A minibinder for a T9SS type A sorting domain-containing protein

The surface we are looking at is mostly loops, with exposed phenylalanines and leucines among charged side chains, and beside them lie a few strands and a short stretch of helix. It belongs to a T9SS type A sorting domain-containing protein from a Rhodothermales bacterium. Our 66-residue binder covers it with two helices and a C-terminal tail. All the structures here are predicted, and the verdicts on binding are computed from them rather than measured.

Here is the target: MPVRTLALVCLVVLASCDTADLQNDFLEEARRAPSGVTVTNANGAIISVDDDDWRTAPLFTGKVIVEPAYPNPVSGGLVTLPIRILQFDDVTGGLFVRAFNGSNQLITLAEALDTSSPGVYTISINPGLLSAVGLHRLFLQDFLGEIVSYGDLRIE

And here is the starting binder: DYAAVRRLREEARAQIQPVVDRGEAPGATPEDREEARREIRALKAEFHRRYLRILEENNLPEALAQ

Backbone model:
């Protein structure tokens, strides 16, 4: 095979990568075990960062920003997840916070159903629904179950 | 099967994106944006109902990566 032909094929393959492939990679990362938390106080101030937490999935890049949940760790009470919708509501129609419970079932902890306008939104999460202390991975999903973001929550 | 959910997502993107583009177009009036918003809301509601129906009819739970 000529060197030019091989190089052209490689360039075409790289140029053919699309957001759906990147989204699948993001989802596989989200499925891994919790790695640690971005520590926040009750006012939302970040004390330390876990780089894996609250990144925006490729399908939603430029459309939504998720900020660290607070307080994290949480001890008795609610957790706030701040969300910024950046563009006219083109990809987020209802957002759902879910997590695996002790029976390995994905349950809904919270939802925000009307994110149709750009702006700042907050989702109030009741960690008591998990009925367990410890490290939990939370998933933010859209109205068709697509992963938007994930992050780890420590319940004390 | 979750293949139906993947197909639904593709269909939803194809139908919703043009409406988003109209609402965000340069020169779109406030009335144009509001009409696009109403259409998007209606489309998303219909696709969400179809999503739930697919899960229910196939006895599938909510899941990651389907």
């Amino acid at each position: 095979m000529p060197v030019r032909t091989l190089a052209l094929v490689c360039l075409v393959v790289l140029a053919s990568c699309d957001t759906a492939d990147l989204q699948n990679d993001f989802l596989e990362e989200a499925r891994r075990a919790p790695s640690g938390v971005t520590v926040t106080n009750a006012n939302g101030a970040i004390i330390s960062v876990d780089d894996d937490d609250w990144r925006t999935a490729p399908l939603f890049t430029g459309k939504v920003i998720v900020e660290p949940a607070y307080p994290n760790p949480v001890s008795g009470g609610l957790v706030t997840l701040p969300i910024r919708i950046l563009q006219f509501d083109d990809v987020t129609g209802g957002l759902f916070v879910r997590a695996f419970n002790g029976s390995n079932q994905l349950i809904t902890l919270a939802e925000a159903l009307d994110t149709s306008s750009p702006g700042v939104y907050t989702i109030s999460i009741n960690p008591g629904l998990l009925s367990a202390v410890g490290l939990h991975r939370l998933f933010l999903q859209d109205f068709l179950g697509e992963i938007v973001s994930y992050g780890d929550l420590r319940i004390e | 099967d979750y293949a139906a959910v993947r197909r639904l997502r593709e269909e939803a993107r194809a139908q919703i994106q043009p409406v988003v583009d109209r609402g965000e177009a340069p020169g779109a009036t406030p009335e144009d944006r509001e009409e696009a918003r109403r259409e998007i809301r209606a489309l998303k509601a219909e696709f969400h109902r179809r999503y739930l129906r697919i899960l229910e009819e196939n006895n599938l739970p909510e899941a990651l990566a389907q």

We compare each variant with the current lead, the best design so far, and keep its substitutions only if it comes out ahead.

We begin with R41N, in the binder's second helix, where the arginine only grazes the target's D114 and S116. The substitution is predicted to weaken binding. Asparagine still brushes S116, while far away the binder's A65 loses a backbone hydrogen bond to the target's R31. Perhaps a positive charge near D114 helps, but such light contacts explain little.

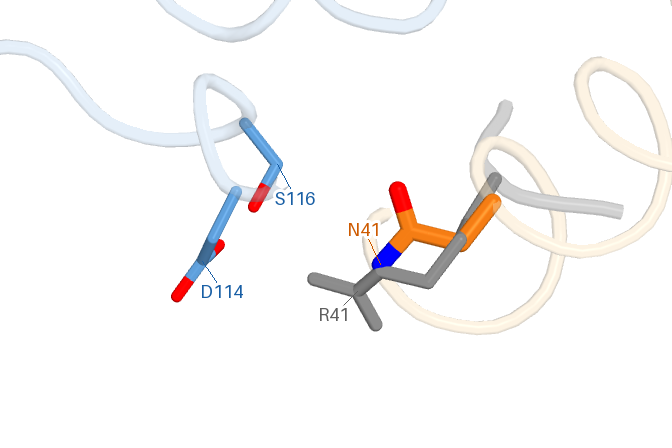
R41N beside the target's D114 and S116, with the old side chain in gray, the new one in orange and target residues in blue. The close-ups each come from a single predicted structure, whose polar contacts are dashed; a bond that most other predictions lack is treated as absent in the text.

Next comes R37I/K44M/F47L, all in the second helix. R37 rests on the target's F88, K44 lies against its T92 and F143, and F47 skims its F143 and L144. After these substitutions, the binder is expected to bind far more loosely. No reliable pose emerges, so we cannot tell which change is responsible.

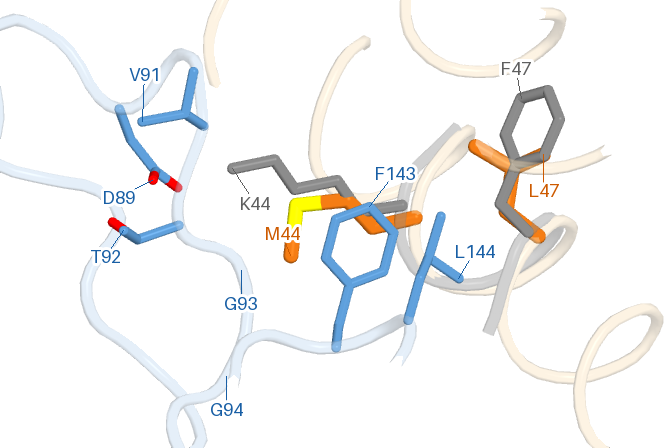
K44M and F47L laid onto the earlier pose, near the target's T92, G93, F143 and L144.

I40W replaces an isoleucine in that helix which leans on the target's F88. Here, predicted binding suffers badly. The model cannot place the binder with confidence, plausibly because tryptophan is too bulky to fit against this loop.

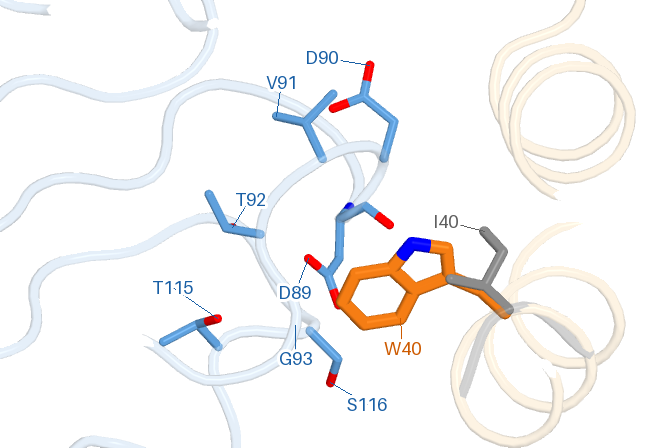
I40W laid onto the earlier pose, near the target's D89, T92 and S116.

Now take V20D/E62D/A63L. V20, in the first helix, lightly touches the target's F88 and D89. In the tail, E62 forms a salt bridge with the target's R98, and the backbone of A63 hydrogen-bonds to its Q141. According to the model, the combination greatly decreases binding, leaving no dependable pose. An aspartate near D89 could be repelled, and a shorter acid might reach R98 poorly, but we cannot separate these effects.

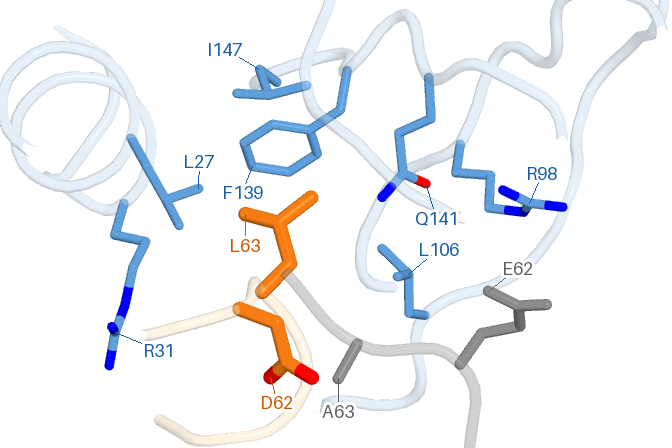
A63L and E62D with the target's R98, L106, F139 and Q141.

Let us look at V20H, which changes only that valine at the edge of the target's F88 and D89. The prediction is much reduced binding, again without a convincing pose. A larger, more polar ring may fit poorly here, however light the valine's contact looks.

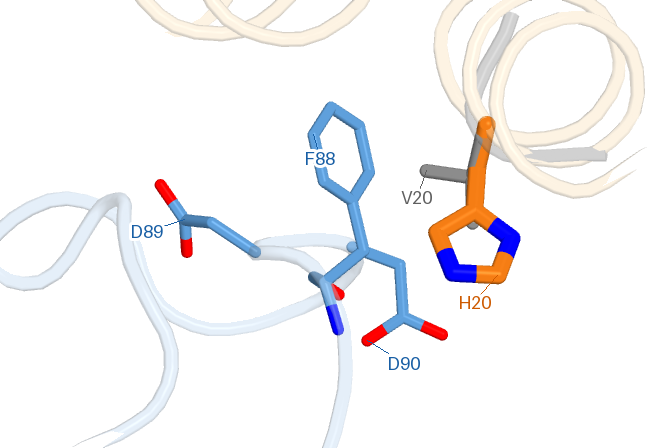
V20H laid onto the earlier pose, beside the target's F88, D89 and D90.

Further along the first helix we have E24N, where the glutamate sits against the target's F88. This substitution strengthens predicted binding, and the variant becomes the current lead. Asparagine keeps the F88 contact. The binder's R9 gains a hydrogen bond to the backbone of the target's G145, and its I40 meets the target's D89, though the tail's bond from A65 to the target's R31 goes. Removing a negative charge near a loop carrying D89 and D90 probably helps.

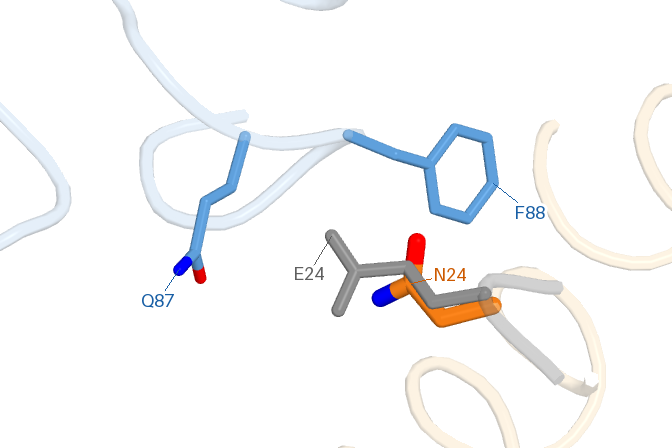
E24N next to the target's Q87 and F88.

On that background comes H48Y/A63G/A65G. H48, in the second helix, lies on the target's F143 and hydrogen-bonds to its backbone. A63 has its backbone bond to the target's Q141, and A65 just brushes the target's L27 and R31. After these changes, the binder is expected to bind about as before, so the lead stays. Tyrosine keeps the packing but loses the hydrogen bond, G63 retains the Q141 bond, and the binder's R13 gains a salt bridge to the target's E146. Gains and losses may cancel.

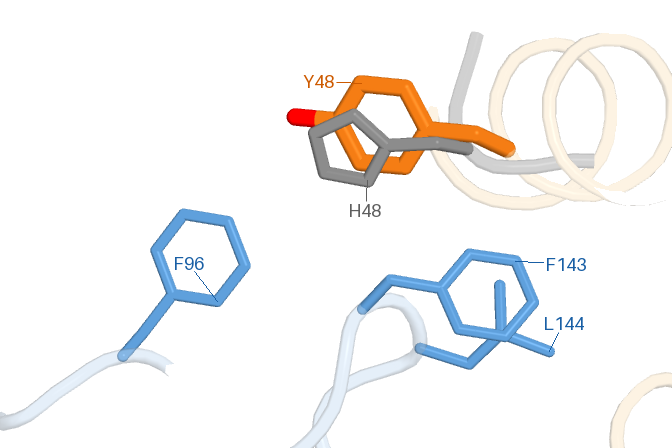
H48Y with the target's F96, F143 and L144.

What about A65G alone, trimming the alanine that skims the target's L27 and R31? Predicted binding improves, and the current lead now carries E24N/A65G. Glycine makes a backbone-to-backbone hydrogen bond with the target's G145, and the neighboring binder residue L64 reaches the target's I147. The binder's N24 also bonds to the backbone of the target's F88, though a few other contacts go. Glycine's flexibility likely lets the tail settle closer, and the other two substitutions in the previous variant may have offset that benefit.

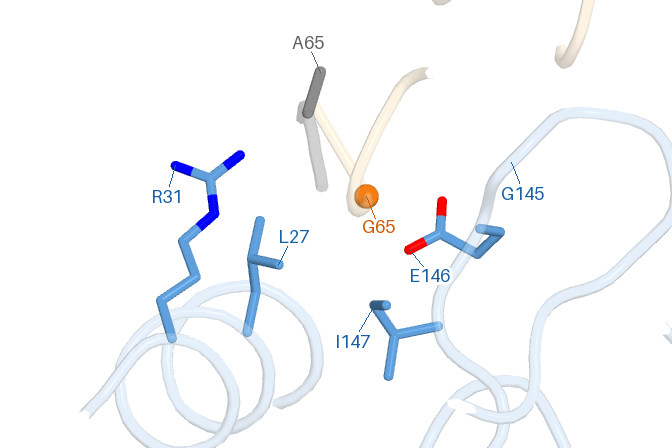
A65G among the target's L27, R31, G145, E146 and I147.

We turn to R33E/L64P/Q66E. R33, in the second helix, grazes the target's F88, and the terminal Q66 grazes its L27 and R31. L64 nestles against the target's F100, F139 and I147, with a backbone hydrogen bond to its R31. In the model, this set decreases binding. Proline keeps the hydrophobic contacts and adds the target's L106, and E66 forms a salt bridge with R31, but the backbone bond is gone. Proline's rigidity may be a cost, though either new glutamate could contribute.

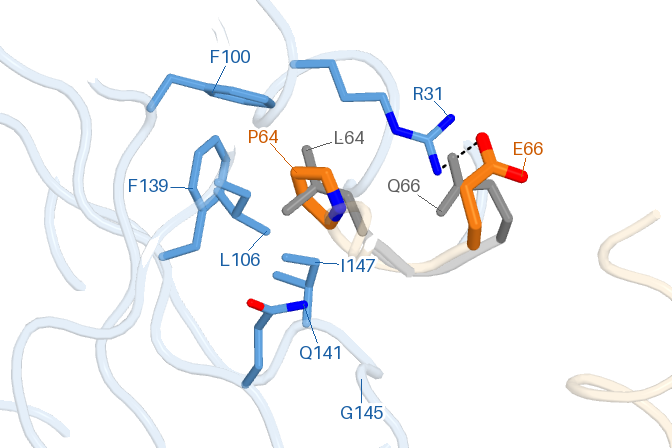
L64P and Q66E with the target's R31, F100, L106, F139 and I147.

Consider Y51D/E62H/L64Y. Y51, in the second helix, covers the target's L144, E62 pairs with its R98 and touches its L106, and L64 occupies the hydrophobic patch we just saw. The forecast is sharply reduced binding, with no trustworthy pose. Losing an aromatic contact, losing the acid and crowding the patch are all possible causes.

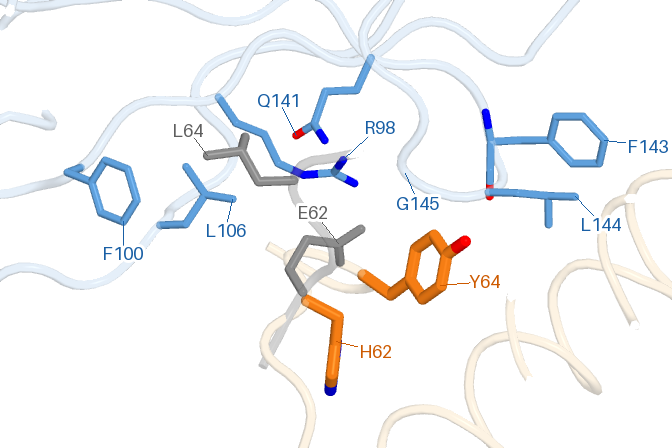
L64Y and E62H laid onto the earlier pose, near the target's R98, F100 and L106.

In V20I/N24W/A63L, the valine lies against the target's D89, the asparagine touches F88 and bonds to its backbone, and the alanine's backbone bonds to the target's Q141. Together these substitutions greatly weaken predicted binding. The binder shifts: I20 and W24 both rest on F88, without the hydrogen bond, and L63 trades Q141 for the target's R31 and E146. The binder's L64 also leaves the target's F100. The added bulk may dislodge the original arrangement.

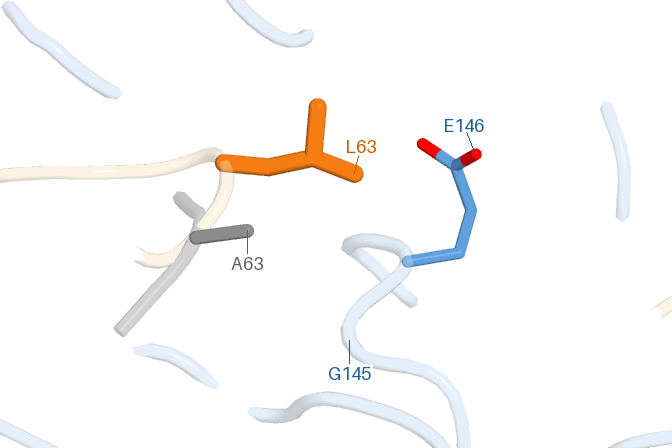
A63L beside the target's G145 and E146.

L64K changes just the tail leucine that sits on the target's F100, F139 and I147. With this substitution, the binder is expected to bind far more loosely. Lysine finds no stable contact, and the binder's A63 and G65 lose their backbone bonds to the target's Q141 and G145. A charge is poorly suited to this oily patch, and the leucine appears to anchor its neighbors too.

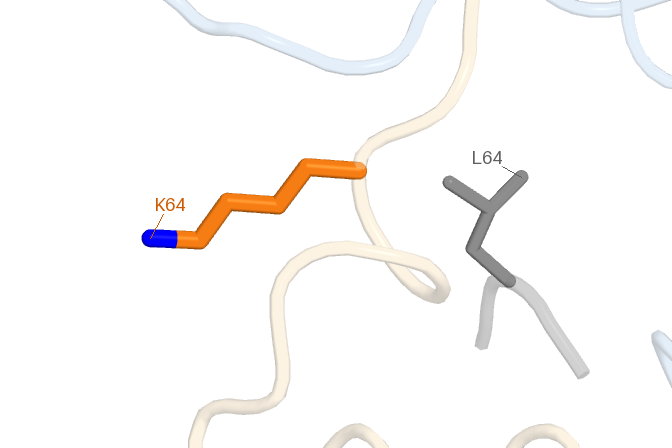
L64K with the old binder laid onto the new pose, and no target residue close enough to draw.

Next is V20K/H48W/A63N, replacing the valine on the target's D89, the histidine on its F143 and the alanine bonded to its Q141. Modelled binding suffers heavily. K20 does hydrogen-bond to the backbone of D89, but W48 keeps only the packing on F143, and N63 loses Q141. The binder's Y51 also comes off the target's L144. New salt bridges from the binder's R13 to the target's D142 and E146 apparently cannot compensate.

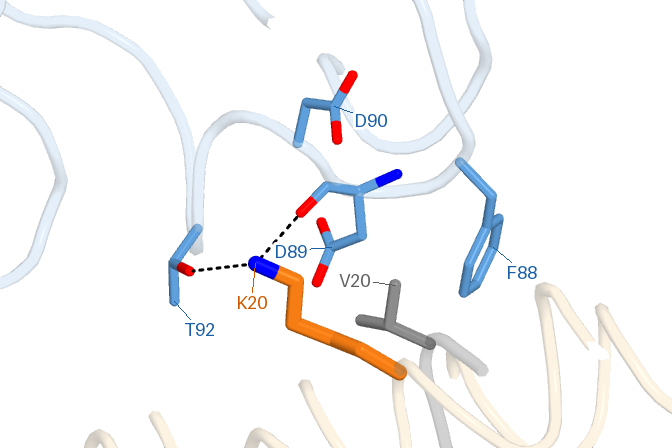
V20K near the target's F88, D89, D90 and T92.

Now R33N/K44S/L64Q. R33 skims the target's F88, K44 touches its D90 and F143 and bonds to the backbone of its D90 and T92, and L64 fills the hydrophobic patch. According to the model, binding decreases steeply. The pose moves, S44 keeps only F143, and Q64 has no lasting contact. The resemblance to L64K makes the polar residue at 64 our main suspect, although it is not tested alone.

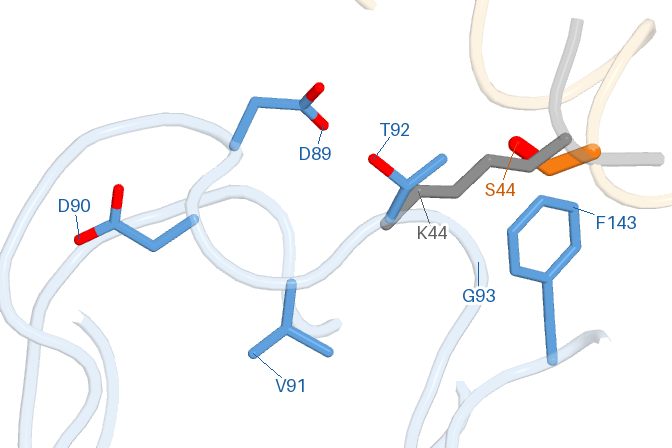
K44S with the target's D90, T92, G93 and F143.

Let us examine V19L/K44R/Y51K. V19, in the first helix, only brushes the target's F88, K44 bonds to the backbone of its D90 and T92, and Y51 covers its L144. The computed verdict is much reduced binding. R44 bonds to the backbone of the target's L113 instead, and the binder's L64 loses the target's F100 and I147. K51 still touches L144 but brings a positive charge close to the target's R98, so repulsion may be part of the story.

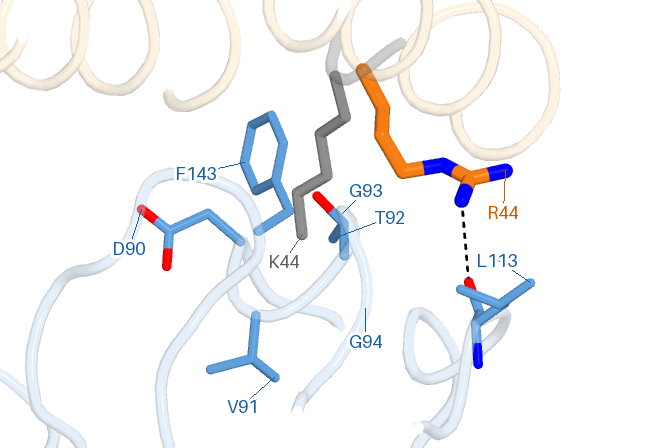
K44R among the target's T92, G93, L113 and F143.

E62N alters only the tail glutamate that touches the target's L106 and pairs with its R98. The substitution is predicted to weaken binding greatly. Asparagine keeps L106 but loses R98, and next door the binder's A63 lets go of the target's Q141. The salt bridge probably helps hold this stretch of tail in place.

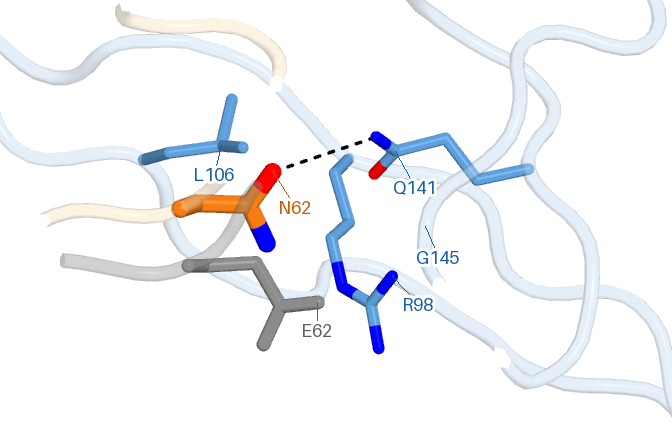
E62N with the target's R98, L106, Q141 and G145.

V19W/E62Q/G65R changes the valine at the fringe of the target's F88, the glutamate paired with its R98 and the glycine bonded to its G145. After these substitutions, we expect far looser binding from the model. W19 still only grazes F88, Q62 loses R98, and R65 finds no steady partner. Glutamine has glutamate's length without its charge, which fits a need for the acid, but losing the glycine may matter as well.

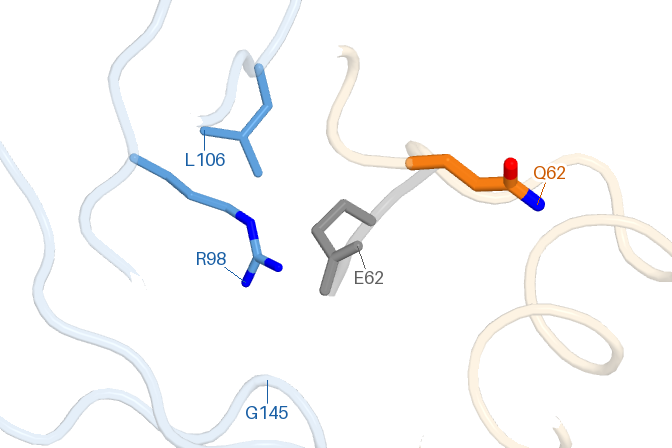
E62Q near the target's R98, L106 and G145.

Then we have I16T/Q17F/A63P. In the first helix, I16 lightly touches the target's D90 and F143, and Q17 its D90, while A63 has its backbone bond to the target's Q141. Predicted binding suffers. Proline preserves that bond, but neither T16 nor F17 holds a contact, and the binder's L64 slips off the target's I147. The cost could lie in the helix or in a stiffer tail.

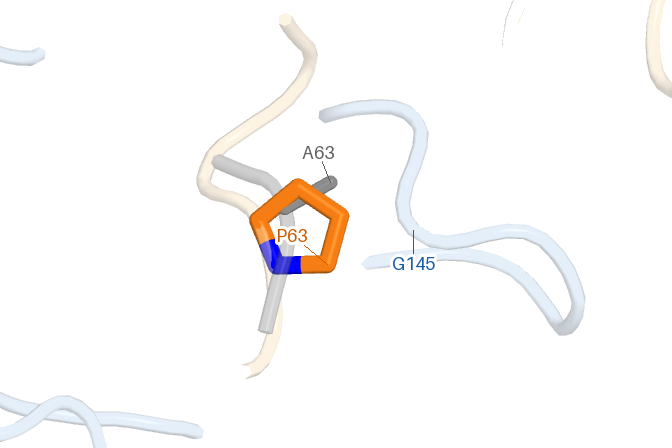
A63P beside the target's G145.

Now consider K44V/F47L/N59D. K44 touches the target's D90 and F143 and bonds to the backbone of its D90 and T92, F47 skims its F143 and L144, and N59, in the tail, has no regular target contact. According to the model, the combination increases binding, and it becomes the current lead. V44 fits against the target's T92, G93 and F143, and L47 now rests on F143, while D59 stays out of contact. Some packing on the target's F88 is lost. Compact hydrophobic side chains may fit better around F143, but no single substitution can take the credit, and F47L also appeared in a much poorer variant.

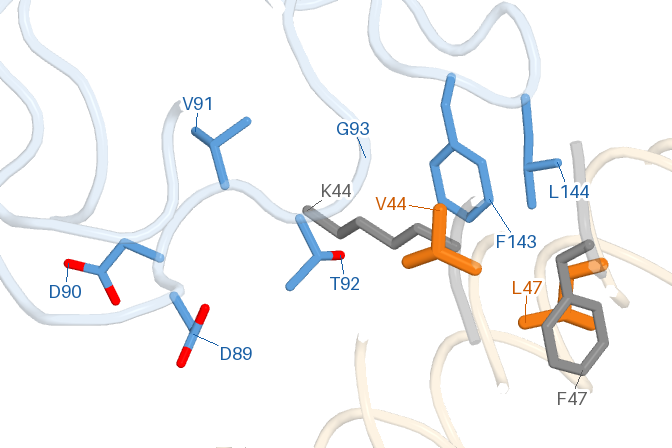
K44V and F47L with the target's T92, G93, F143 and L144.

That makes E24N/K44V/F47L/N59D/A65G our best design overall, with a confidently modelled interface and far better predicted binding than the start.

Here is its sequence: DYAAVRRLREEARAQIQPVVDRGNAPGATPEDREEARREIRALVAELHRRYLRILEENDLPEALGQ

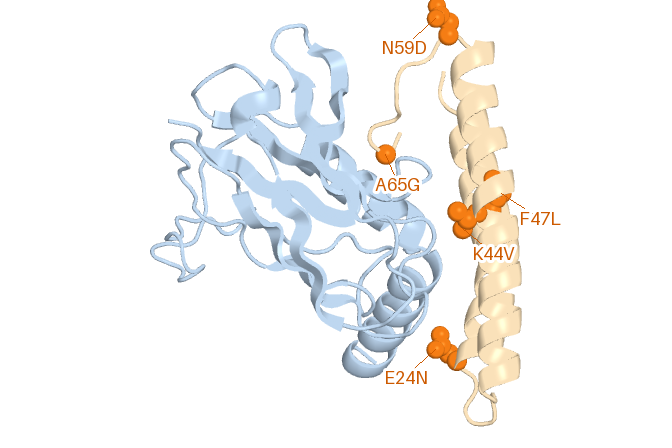
The final complex, with the target in pale blue, the binder in pale orange and side chains that differ from the start as orange spheres.

So what does this target want? In the binder's tail, the predictions favor glutamate at 62 for the target's R98, leucine at 64 for its F100, L106 and F139, and glycine at 65 to approach its G145. Alanine at 63 supplies a backbone bond to the target's Q141. Removing the acid at 62 or putting a polar side chain at 64 goes with large predicted losses.

Around the target's F143 and L144, they favor hydrophobic and ring contacts from the binder's I16, V44, L47, H48 and Y51, with its R9 pairing with the target's E146. Position 51 is probably best kept uncharged. Along the target's loop from F88 to T92, they favor valine at binder position 20, a neutral asparagine at 24 and isoleucine at 40, and they argue against bulky rings at 20 and 40. Throughout, extra salt bridges seem a poor trade for a snug fit and a well-anchored tail.